Designing a minibinder against a PIN family toxin

This site asks a binder to cover an oily patch while negotiating the charges around it. Phenylalanine, leucine and methionine side chains lie near a cluster of aspartates, and a polar loop presents both acidic and basic groups. The target is the PIN family toxin component of a toxin-antitoxin system from Pseudomonadota. All structures here come from modelling, and the effects on binding are predictions drawn from those modelled interfaces, not measurements.

Target sequence: MMPEAARVVLDTNVLLSLFVFADSRYAKLRERLAAGELIALTDERCLGEFRRVLAYPMFSLADAAQRSAYDAYAALAGIVPAAAEPLALPQCRDPDDQKFLEVARDGNADWLVTSDKALLKLARRRKLAHLFAIITPERALEIQGGFRPPRAEKPGCAARSASVASA

Starting binder sequence: MEKRRKKRRNRREKRRARKLLRDFRRYMEYYKRQYRKYAKQDPEKGRELMKEYLKFKILYFFIKFGLRKLRRQ

This is the structural model for those sequences.
Amino acid sequence: MMPEAARVVLDTNVLLSLFVFADSRYAKLRERLAAGELIALTDERCLGEFRRVLAYPMFSLADAAQRSAYDAYAALAGIVPAAAEPLALPQCRDPDDQKFLEVARDGNADWLVTSDKALLKLARRRKLAHLFAIITPERALEIQGGFRPPRAEKPGCAARSASVASA
Amino acid sequence: MEKRRKKRRNRREKRRARKLLRDFRRYMEYYKRQYRKYAKQDPEKGRELMKEYLKFKILYFFIKFGLRKLRRQ
């Protein structure tokens, strides 16, 4: 059985680790994104944050490096439109992180990938448990075989199955 | 108006830097442990692990120094 591609939202620090700092542990994750074996989901707010962070003076990235990282990510990510009647979400401690939950909800993501402990704590919330997993990049690497992350199955409702093609 | 926008950018940049420093510290510790574990029995792997460790140590120091400068503003 060919595993279906997991749909993932990546927070900005994960993007930096994948496309700027090139952490060798995450090379497999980057390869799967480039090959379409993981489908990255984003929107204009998340892309805007990535562009802004790439430009922070403290990081001293040359304009070419900023453009290269941005273009590499933008070329492979799908744009998620806002939902007309969005389901409720818990509030992030950092308001700037709320958009990642919203994209994950609206894009039917399987995972939000982050190392941020405040976001990881939300994974147990009932509002999220039936929508998407919040996992670390290290956990995502462990699941790389296309296996969907362990999450509570939605009881008796239109549960997303492994056979859903667009998921 | 210009000052308020710059102040928000600086606050966001500081917060980003702090998050990255936590990540880089974690990465450095990971590569240091892997080096200790494998370097004697696999010197090639040890050299690659040390290379990654040094990369993140330099990045950590660079961001820490930049954060210190930004806090003085």
């Amino acid at each position: 059985m060919m595993p279906e591609a997991a749909r993932v939202v990546l927070d900005t620090n994960v993007l930096l680790s994948l496309f700027v700092f090139a952490d060798s542990r995450y090379a497999k994750l980057r390869e799967r994104l480039a090959a379409g074996e993981l489908i990255a989901l984003t929107d204009e707010r998340c892309l805007g944050e990535f562009r802004r962070v790439l430009a922070y003076p403290m990081f001293s990235l040359a304009d070419a490096a900023q453009r290269s990282a941005y273009d590499a990510y933008a070329a492979l990510a799908g744009i998620v439109p806002a939902a007309a009647e969005p389901l409720a979400l818990p509030q992030c401690r950092d308001p700037d992180d709320q958009k990642f939950l919203e994209v994950a909800r609206d894009g039917n993501a399987d995972w939000l990938v982050t190392s941020d402990k405040a976001l990881l704590k939300l994974a147990r919330r009932r509002k999220l448990a039936h929508l998407f997993a919040i996992i670390t990049p290290e956990r995502a690497l462990e699941i790389q075989g296309g296996f969907r992350p362990p999450r509570a199955e939605k009881p008796g409702c239109a549960a997303r199955s492994a056979s859903v093609a667009s998921a | 108006m210009e000052k308020r926008r710059k102040k928000r950018r600086n606050r966001r940049e500081k917060r980003r830097a702090r998050k990255l420093l936590r990540d880089f510290r974690r990465y450095m510790e990971y590569y240091k442990r892997q080096y200790r574990k494998y370097a004697k029995q696999d010197p090639e792997k040890g050299r690659e692990l040390m290379k990654e460790y040094l990369k993140f140590k330099i990045l950590y120091f660079f961001i820490k120094f930049g954060l210190r400068k930004l806090r003085r503003q």

The binder has 73 residues and meets the target with two helices. The first runs from the target's acidic Asp94, Asp96 and Asp97, across the hydrophobic surface around Phe21, Met58 and Phe59, to the loop carrying Asp23, Ser24 and Arg25. The second also touches that surface and loop. Each mutant is made from, and compared with, the best binder so far, called the reference, which is initially the starting design.

R12K/R16K/E52M is predicted to be severely damaging. The mutant cannot be placed reliably on the target, so its contacts are unknown. In the reference, binder Arg12 and Arg16 form salt bridges with target Asp96 and Glu49, and binder Glu52 hydrogen bonds to the backbone of target Ser24. Any of these could be at stake.

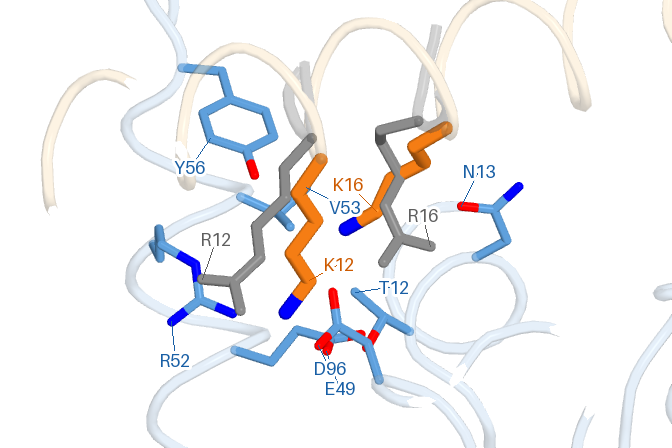
R16K and R12K, laid onto the reference pose near target Glu49, Tyr56 and Asp96, with old side chains in gray, new ones in orange and target residues in blue. Here and below, any dashes link polar atoms that lie close in one sampled model; a bond that most other predictions lack is treated as absent in the text.

With R16M/F65K, predicted affinity is higher. Binder Met16 keeps the arginine's contacts with target Thr12, Val53 and Tyr56 while giving up its bonds to Asn13 and Glu49. A flexible, uncharged chain plausibly suits this largely nonpolar recess, although F65K, which lies off the interface, may also contribute. Both mutations enter the reference.

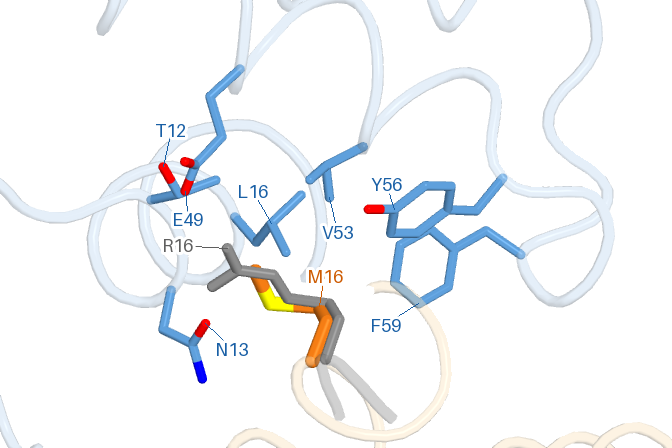
R16M among target Thr12, Asn13, Glu49, Val53 and Tyr56.

E13V/K19R/I63V is predicted to be tolerated, with no clear change. Binder Val13 still touches target Tyr56 but loses the hydrogen bond to the Met58 backbone, and the shorter Val63 hardly reaches target Met58 and Phe59. Binder Arg19 preserves the lysine's salt bridges to target Asp94, Asp97 and Asp116. The reference stands.

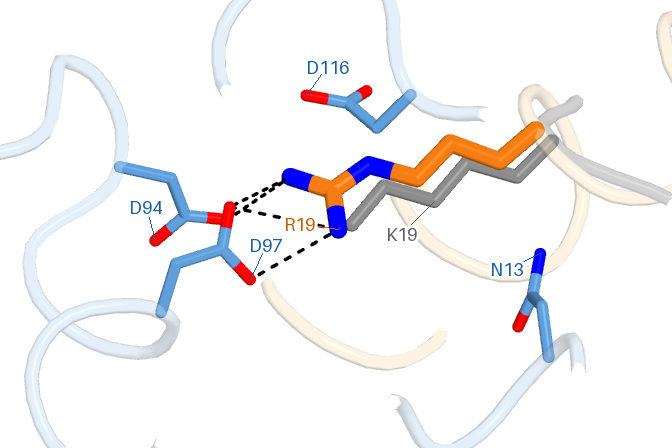
K19R beside target Asp94, Asp97 and Asp116.

E13R/E52D/F62N brings a large predicted loss. Binder Arg13 loses touch with target Met58, and Asn62 gives up the phenylalanine's contact with target Phe59. Binder Asp52 keeps a hydrogen bond to the side chain of target Ser24 but not to its backbone, perhaps for lack of reach. The cost cannot be pinned on one position.

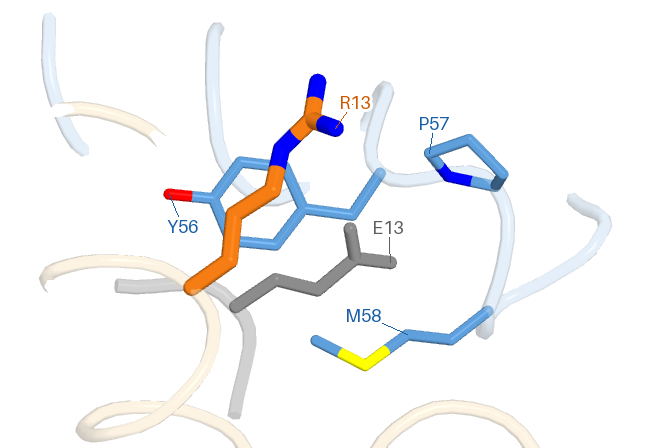
E13R next to target Tyr56, Pro57 and Met58.

For R15K/F62Q/R72A, the predicted effect is positive. Binder Lys15 pairs with target Asp96 as well as Asp94, while Gln62 trades contact with target Phe59 for a hydrogen bond to the Met58 backbone. Glutamine is longer than the asparagine tried earlier, which may let its amide reach that partner. Binder position 72 stays clear of the target. All three mutations join the reference.

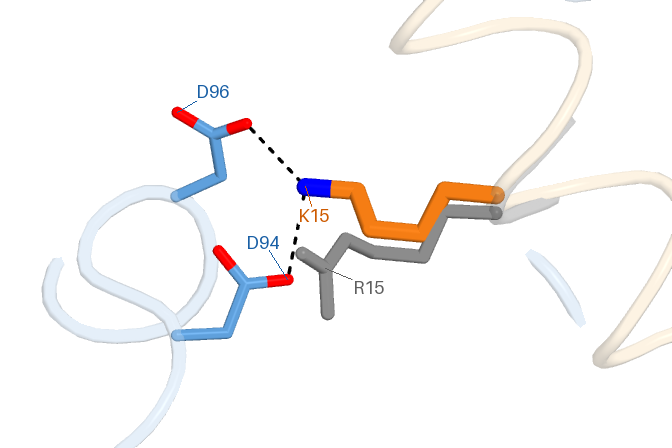
R15K with target Asp94 and Asp96.

Predicted affinity is lower for E13W/A17F/F56H. Binder Trp13 and Phe17 spread over the surface around target Val53 and Tyr56, but the binder shifts and its Arg12 and Lys15 lose their salt bridges to target Asp96. Binder His56 hydrogen bonds to target Asp23 and leaves Phe21. The added bulk may displace the helix more than it improves the fit.

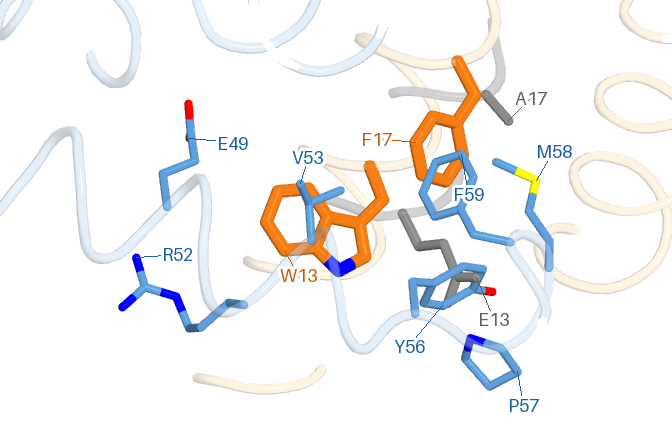
E13W and A17F against target Arg52, Val53, Tyr56, Met58 and Phe59.

F24W/R26H is predicted to be strongly damaging. Binder Trp24 still rests against target Phe21, but His26 loses the arginine's links to target Ser115 and Glu138, as might be expected of a shorter, mostly neutral side chain. Binder Leu20 also parts from target Phe21, suggesting that the disturbance spreads into the hydrophobic center.

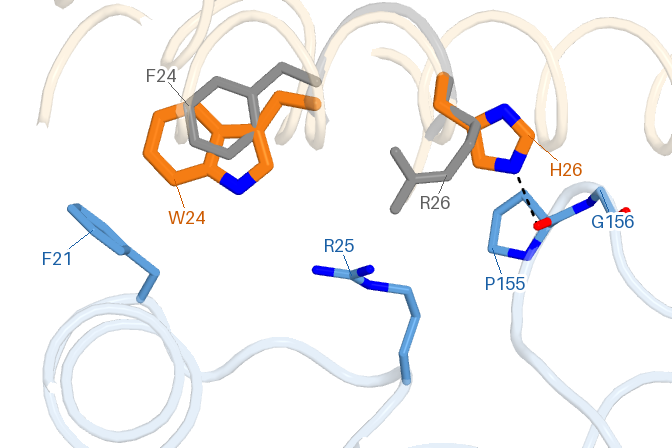
R26H and F24W near target Phe21 and Arg25, with the old binder laid onto the new pose.

K15F/L20Y/Y27D gives a predicted loss. Binder Phe15 cannot form salt bridges with target Asp94 and Asp96. Binder Tyr20 hydrogen bonds to target Asn13 but abandons Phe21, and Met16 loses target Thr12 and Val53, possibly through crowding. Binder Asp27 pairs with target Arg25 while sitting close to the like-charged target Asp23.

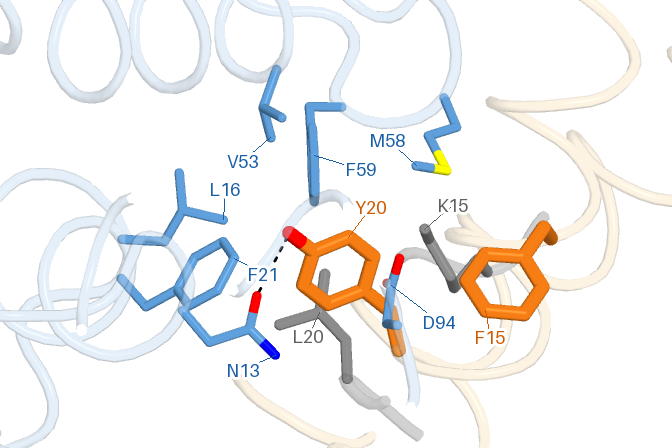
L20Y and K15F with target Asn13, Leu16, Phe21, Phe59 and Asp94.

The predicted effect of R12F/L20D/R26Q is strongly negative, and modelling finds no trustworthy binding arrangement. One likely problem is that binder Asp20 puts a charge where leucine lay against target Leu16, Phe21 and Phe59, and taking a carboxylate out of water is costly. Both arginine salt bridges are removed too, so the cause remains uncertain.

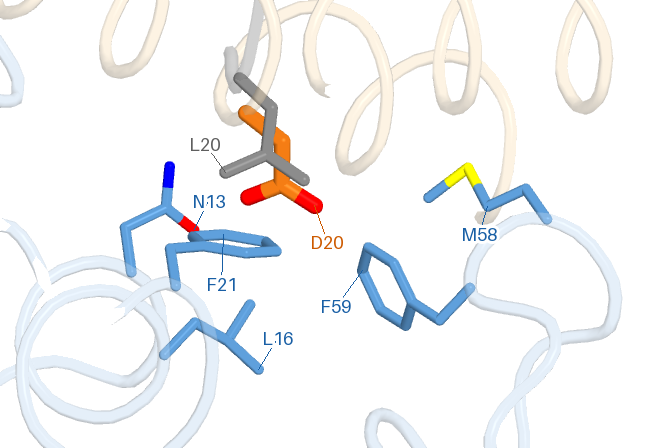
L20D, laid onto the reference pose among target Leu16, Phe21 and Phe59.

R12K/Y31W/K55A leaves predicted affinity about the same. Binder Lys12 only grazes target Asp96, and Ala55 drops the hydrogen bonds to the backbone of target Phe21 and Ala22. Binder Trp31 keeps a hydrogen bond to target Asp23 and adds contact with Ser24. Either this compensates or the lost bonds matter little. The mutations are not kept.

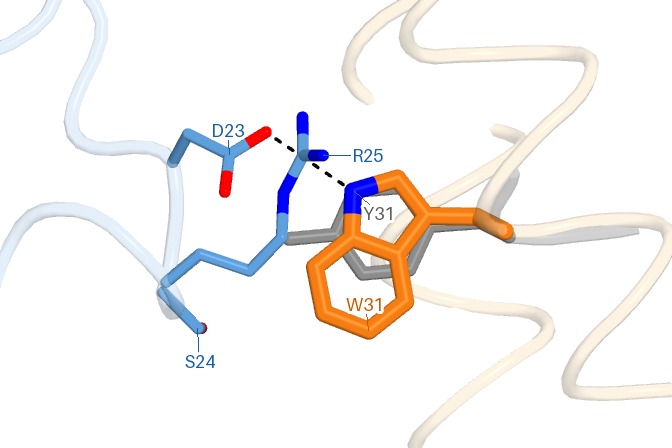
Y31W along target Asp23, Ser24 and Arg25.

A large predicted loss follows from E13A/Y27P/Q62D. Binder Ala13 and Asp62 both lose their hydrogen bonds to the target's Met58 backbone, and Pro27 loses the tyrosine's bond to target Ser17. Proline also lacks the backbone hydrogen that a helix needs, so distortion may explain why binder Leu20 leaves target Phe21.

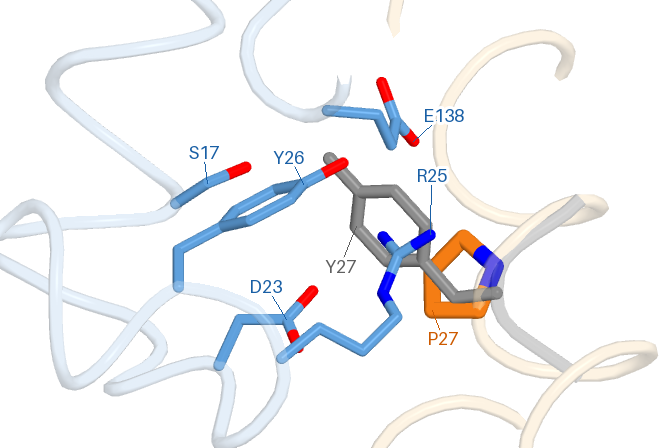
Y27P near target Ser17, Asp23 and Arg25.

With A17M/E52L/K55M, predicted affinity is much lower, and no dependable complex emerges. In the reference, binder Glu52 and Lys55 hydrogen bond to the target loop from Phe21 to Ser24, which leucine and methionine side chains cannot do. Since K55A appeared in a tolerated mutant, suspicion falls more on E52L, or on the bulk of binder Met17 beside target Met58.

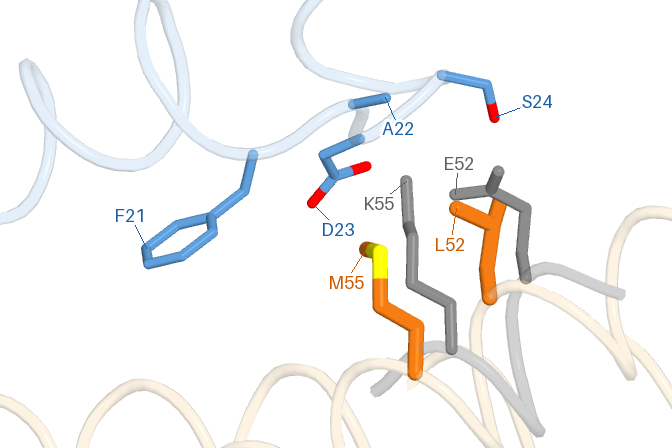
E52L and K55M beside target Phe21, Ala22, Asp23 and Ser24.

E13L/F24E is predicted to be highly damaging. Binder Leu13 keeps target Tyr56 but loses Met58, and binder Arg12 and Lys15 release target Asp96. Binder Glu24 stays against target Phe21, placing a charge where an aromatic ring was. That mismatch may be costly, but the two mutations are not separated.

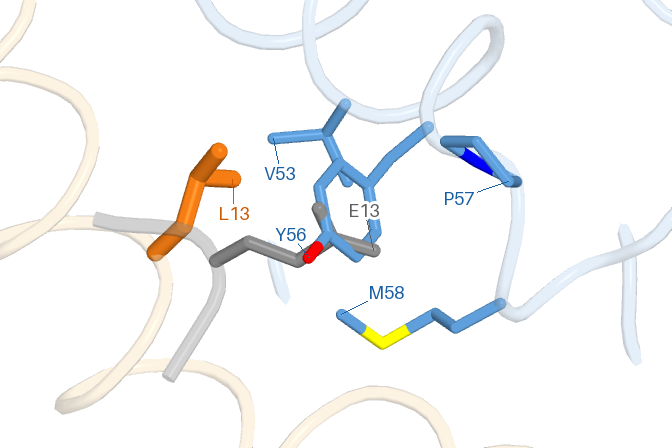
E13L next to target Val53, Tyr56 and Met58.

K15L/F56Y/L59Q has a strongly negative predicted effect. Binder Leu15 forfeits the salt bridges to target Asp94 and Asp96. Binder Tyr56 hydrogen bonds to target Asp23 but leaves Phe21, whose ring now meets the polar binder Gln59. The mutant seems to weaken both charge pairing and hydrophobic cover.

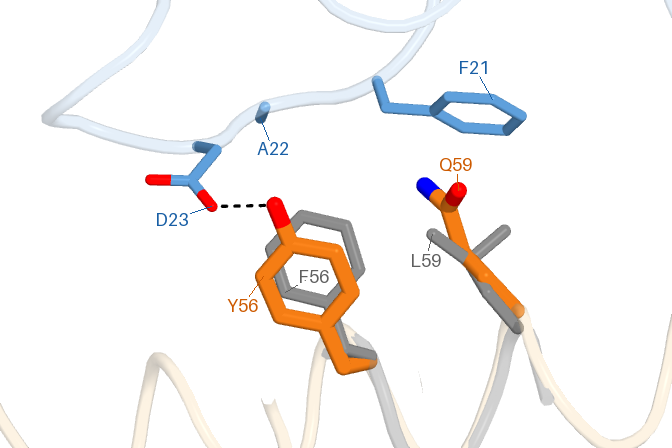
F56Y and L59Q around target Phe21, Ala22 and Asp23.

For E13W/D23Q, predicted affinity falls sharply. Binder Trp13 touches target Tyr56 and Met58 without the glutamate's backbone hydrogen bond, while binder Gln23 keeps a bond to target Asn13 and adds one to Ser17. Binder Arg12 and Arg26 lose their bonds to target Asp96 and Ser115. These changes do not readily explain so large a drop.

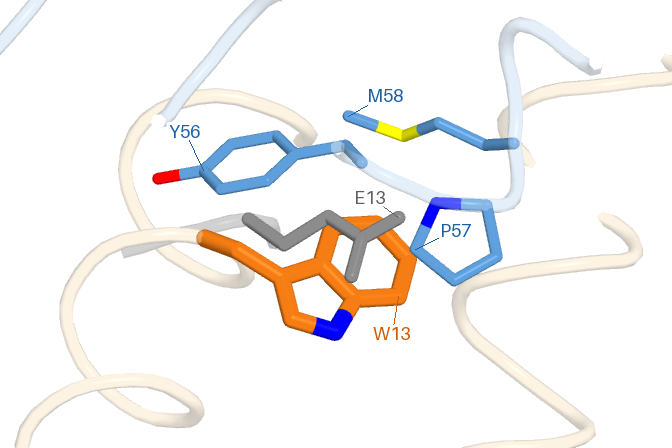
E13W against target Tyr56, Pro57 and Met58.

R12N/E13Q is predicted to be neutral, and the reference is retained. Binder Asn12 loses both the salt bridge to target Asp96 and the unfavorable closeness to target Arg52, effects that may offset each other. Binder Gln13 keeps only target Tyr56. Neither that salt bridge nor the glutamate's bond to the target backbone appears essential.

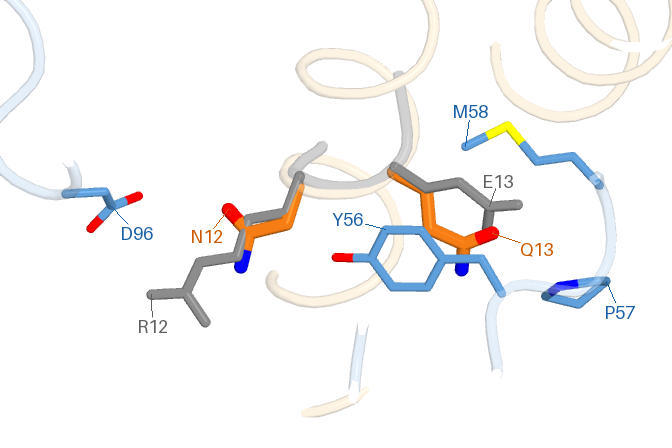
E13Q and R12N near target Tyr56, Met58 and Asp96.

The predicted effect of K19R/Y27L/L59I is negative. Binder Arg19 pairs with target Asp94 and Asp97 but now misses Asp116, and Leu27 exchanges the hydrogen bond to target Ser17 for contact with Arg25. Binder Ile59 still touches target Phe21, whereas Leu20 no longer does. K19R was part of a tolerated mutant, so the altered fit around that ring may matter more.

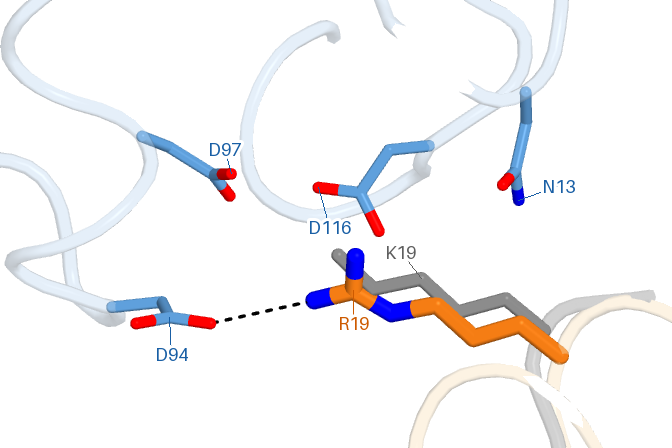
K19R facing target Asp94, Asp97 and Asp116.

F24D/Y27V/Y30W is predicted to be tolerated, without a gain that would change the reference. Binder Val27 and Trp30 lie against target Arg25, and Asp24 makes no lasting contact with the target. Unlike the longer glutamate tried earlier, aspartate may keep its charge away from target Phe21. The binder can evidently spare its Phe24 in this setting.

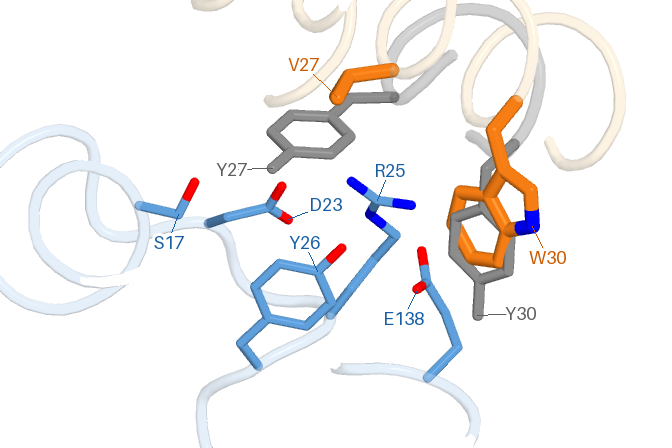
Y27V and Y30W near target Ser17, Asp23 and Arg25.

Y27A/Y31E/K64D is predicted to be advantageous. Binder Ala27 touches target Arg25 instead of bonding to Ser17, Glu31 only brushes the same loop, and Asp64 lies off the interface. Several polar bonds disappear, but binder Met16 gains contact with target Leu16 and Phe59. Removing two bulky rings may let the helix settle more closely, and the added acids temper a very positive binder, though neither explanation is isolated. This mutant becomes the reference.

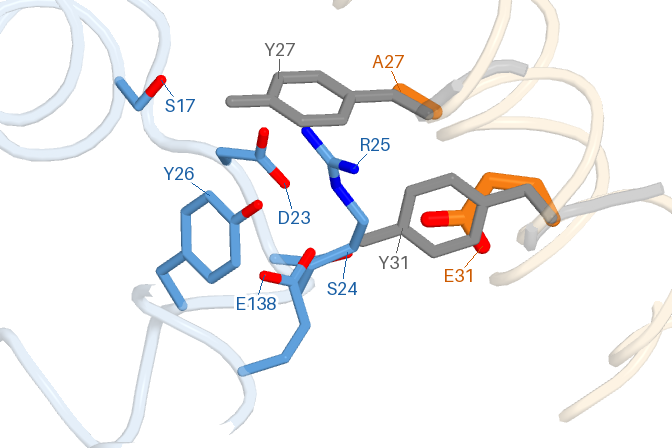
Y31E and Y27A beside target Ser17, Asp23, Ser24 and Arg25.

The best design overall therefore carries R15K/R16M/Y27A/Y31E/F62Q/K64D/F65K/R72A. Its predicted affinity is much higher than that of the starting binder, and its interface is modelled with confidence.

Final binder sequence: MEKRRKKRRNRREKKMARKLLRDFRRAMEYEKRQYRKYAKQDPEKGRELMKEYLKFKILYFQIDKGLRKLRAQ

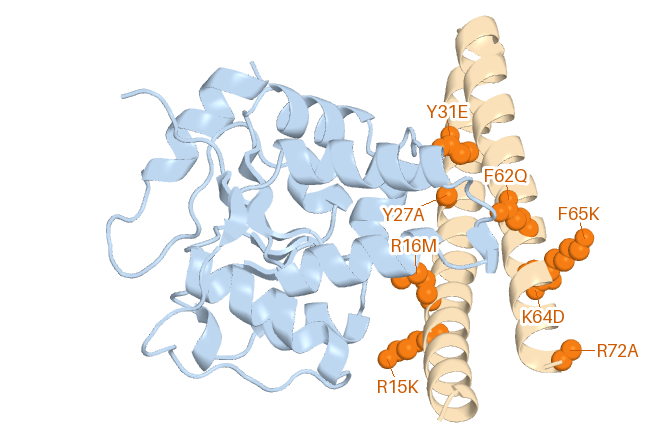
The final complex, with the target in pale blue, the binder in pale orange and side chains that differ from the start as orange spheres.

The predictions favor a hydrophobic center with well-placed polar groups around it, although every mutant combines changes and single-position preferences remain inferences. In the binder, Met16 fills the recess lined by target Thr12, Leu16, Val53, Tyr56, Met58 and Phe59. Binder Leu20 and Leu59 cover target Phe21, while a small Ala17 and the nonpolar Ile63 meet target Met58. Larger residues at binder position 17, and polar or differently shaped ones at 20 and 59, appear only in mutants with predicted losses, as do replacements of binder Phe56.

Around that center, the models favor positive side chains at binder positions 15 and 19 for target Asp94 and Asp116, glutamine at 62 for the backbone of target Met58 and Phe59, and glutamate at 52 for target Ser24. Every mutant that replaces binder Glu52 or Arg26 shows a large predicted loss, so both are worth keeping, even though Arg26 has no persistent contact in the final model. Binder positions 12 and 55 allow some latitude, and alanine suffices at 27. Position 13 accepts valine or glutamine, but never improves on glutamate. The changes to avoid are extra bulk near target Tyr56 and Met58, charge pressed against the hydrophobic patch, nonpolar residues at binder position 15 and proline within the binding helix.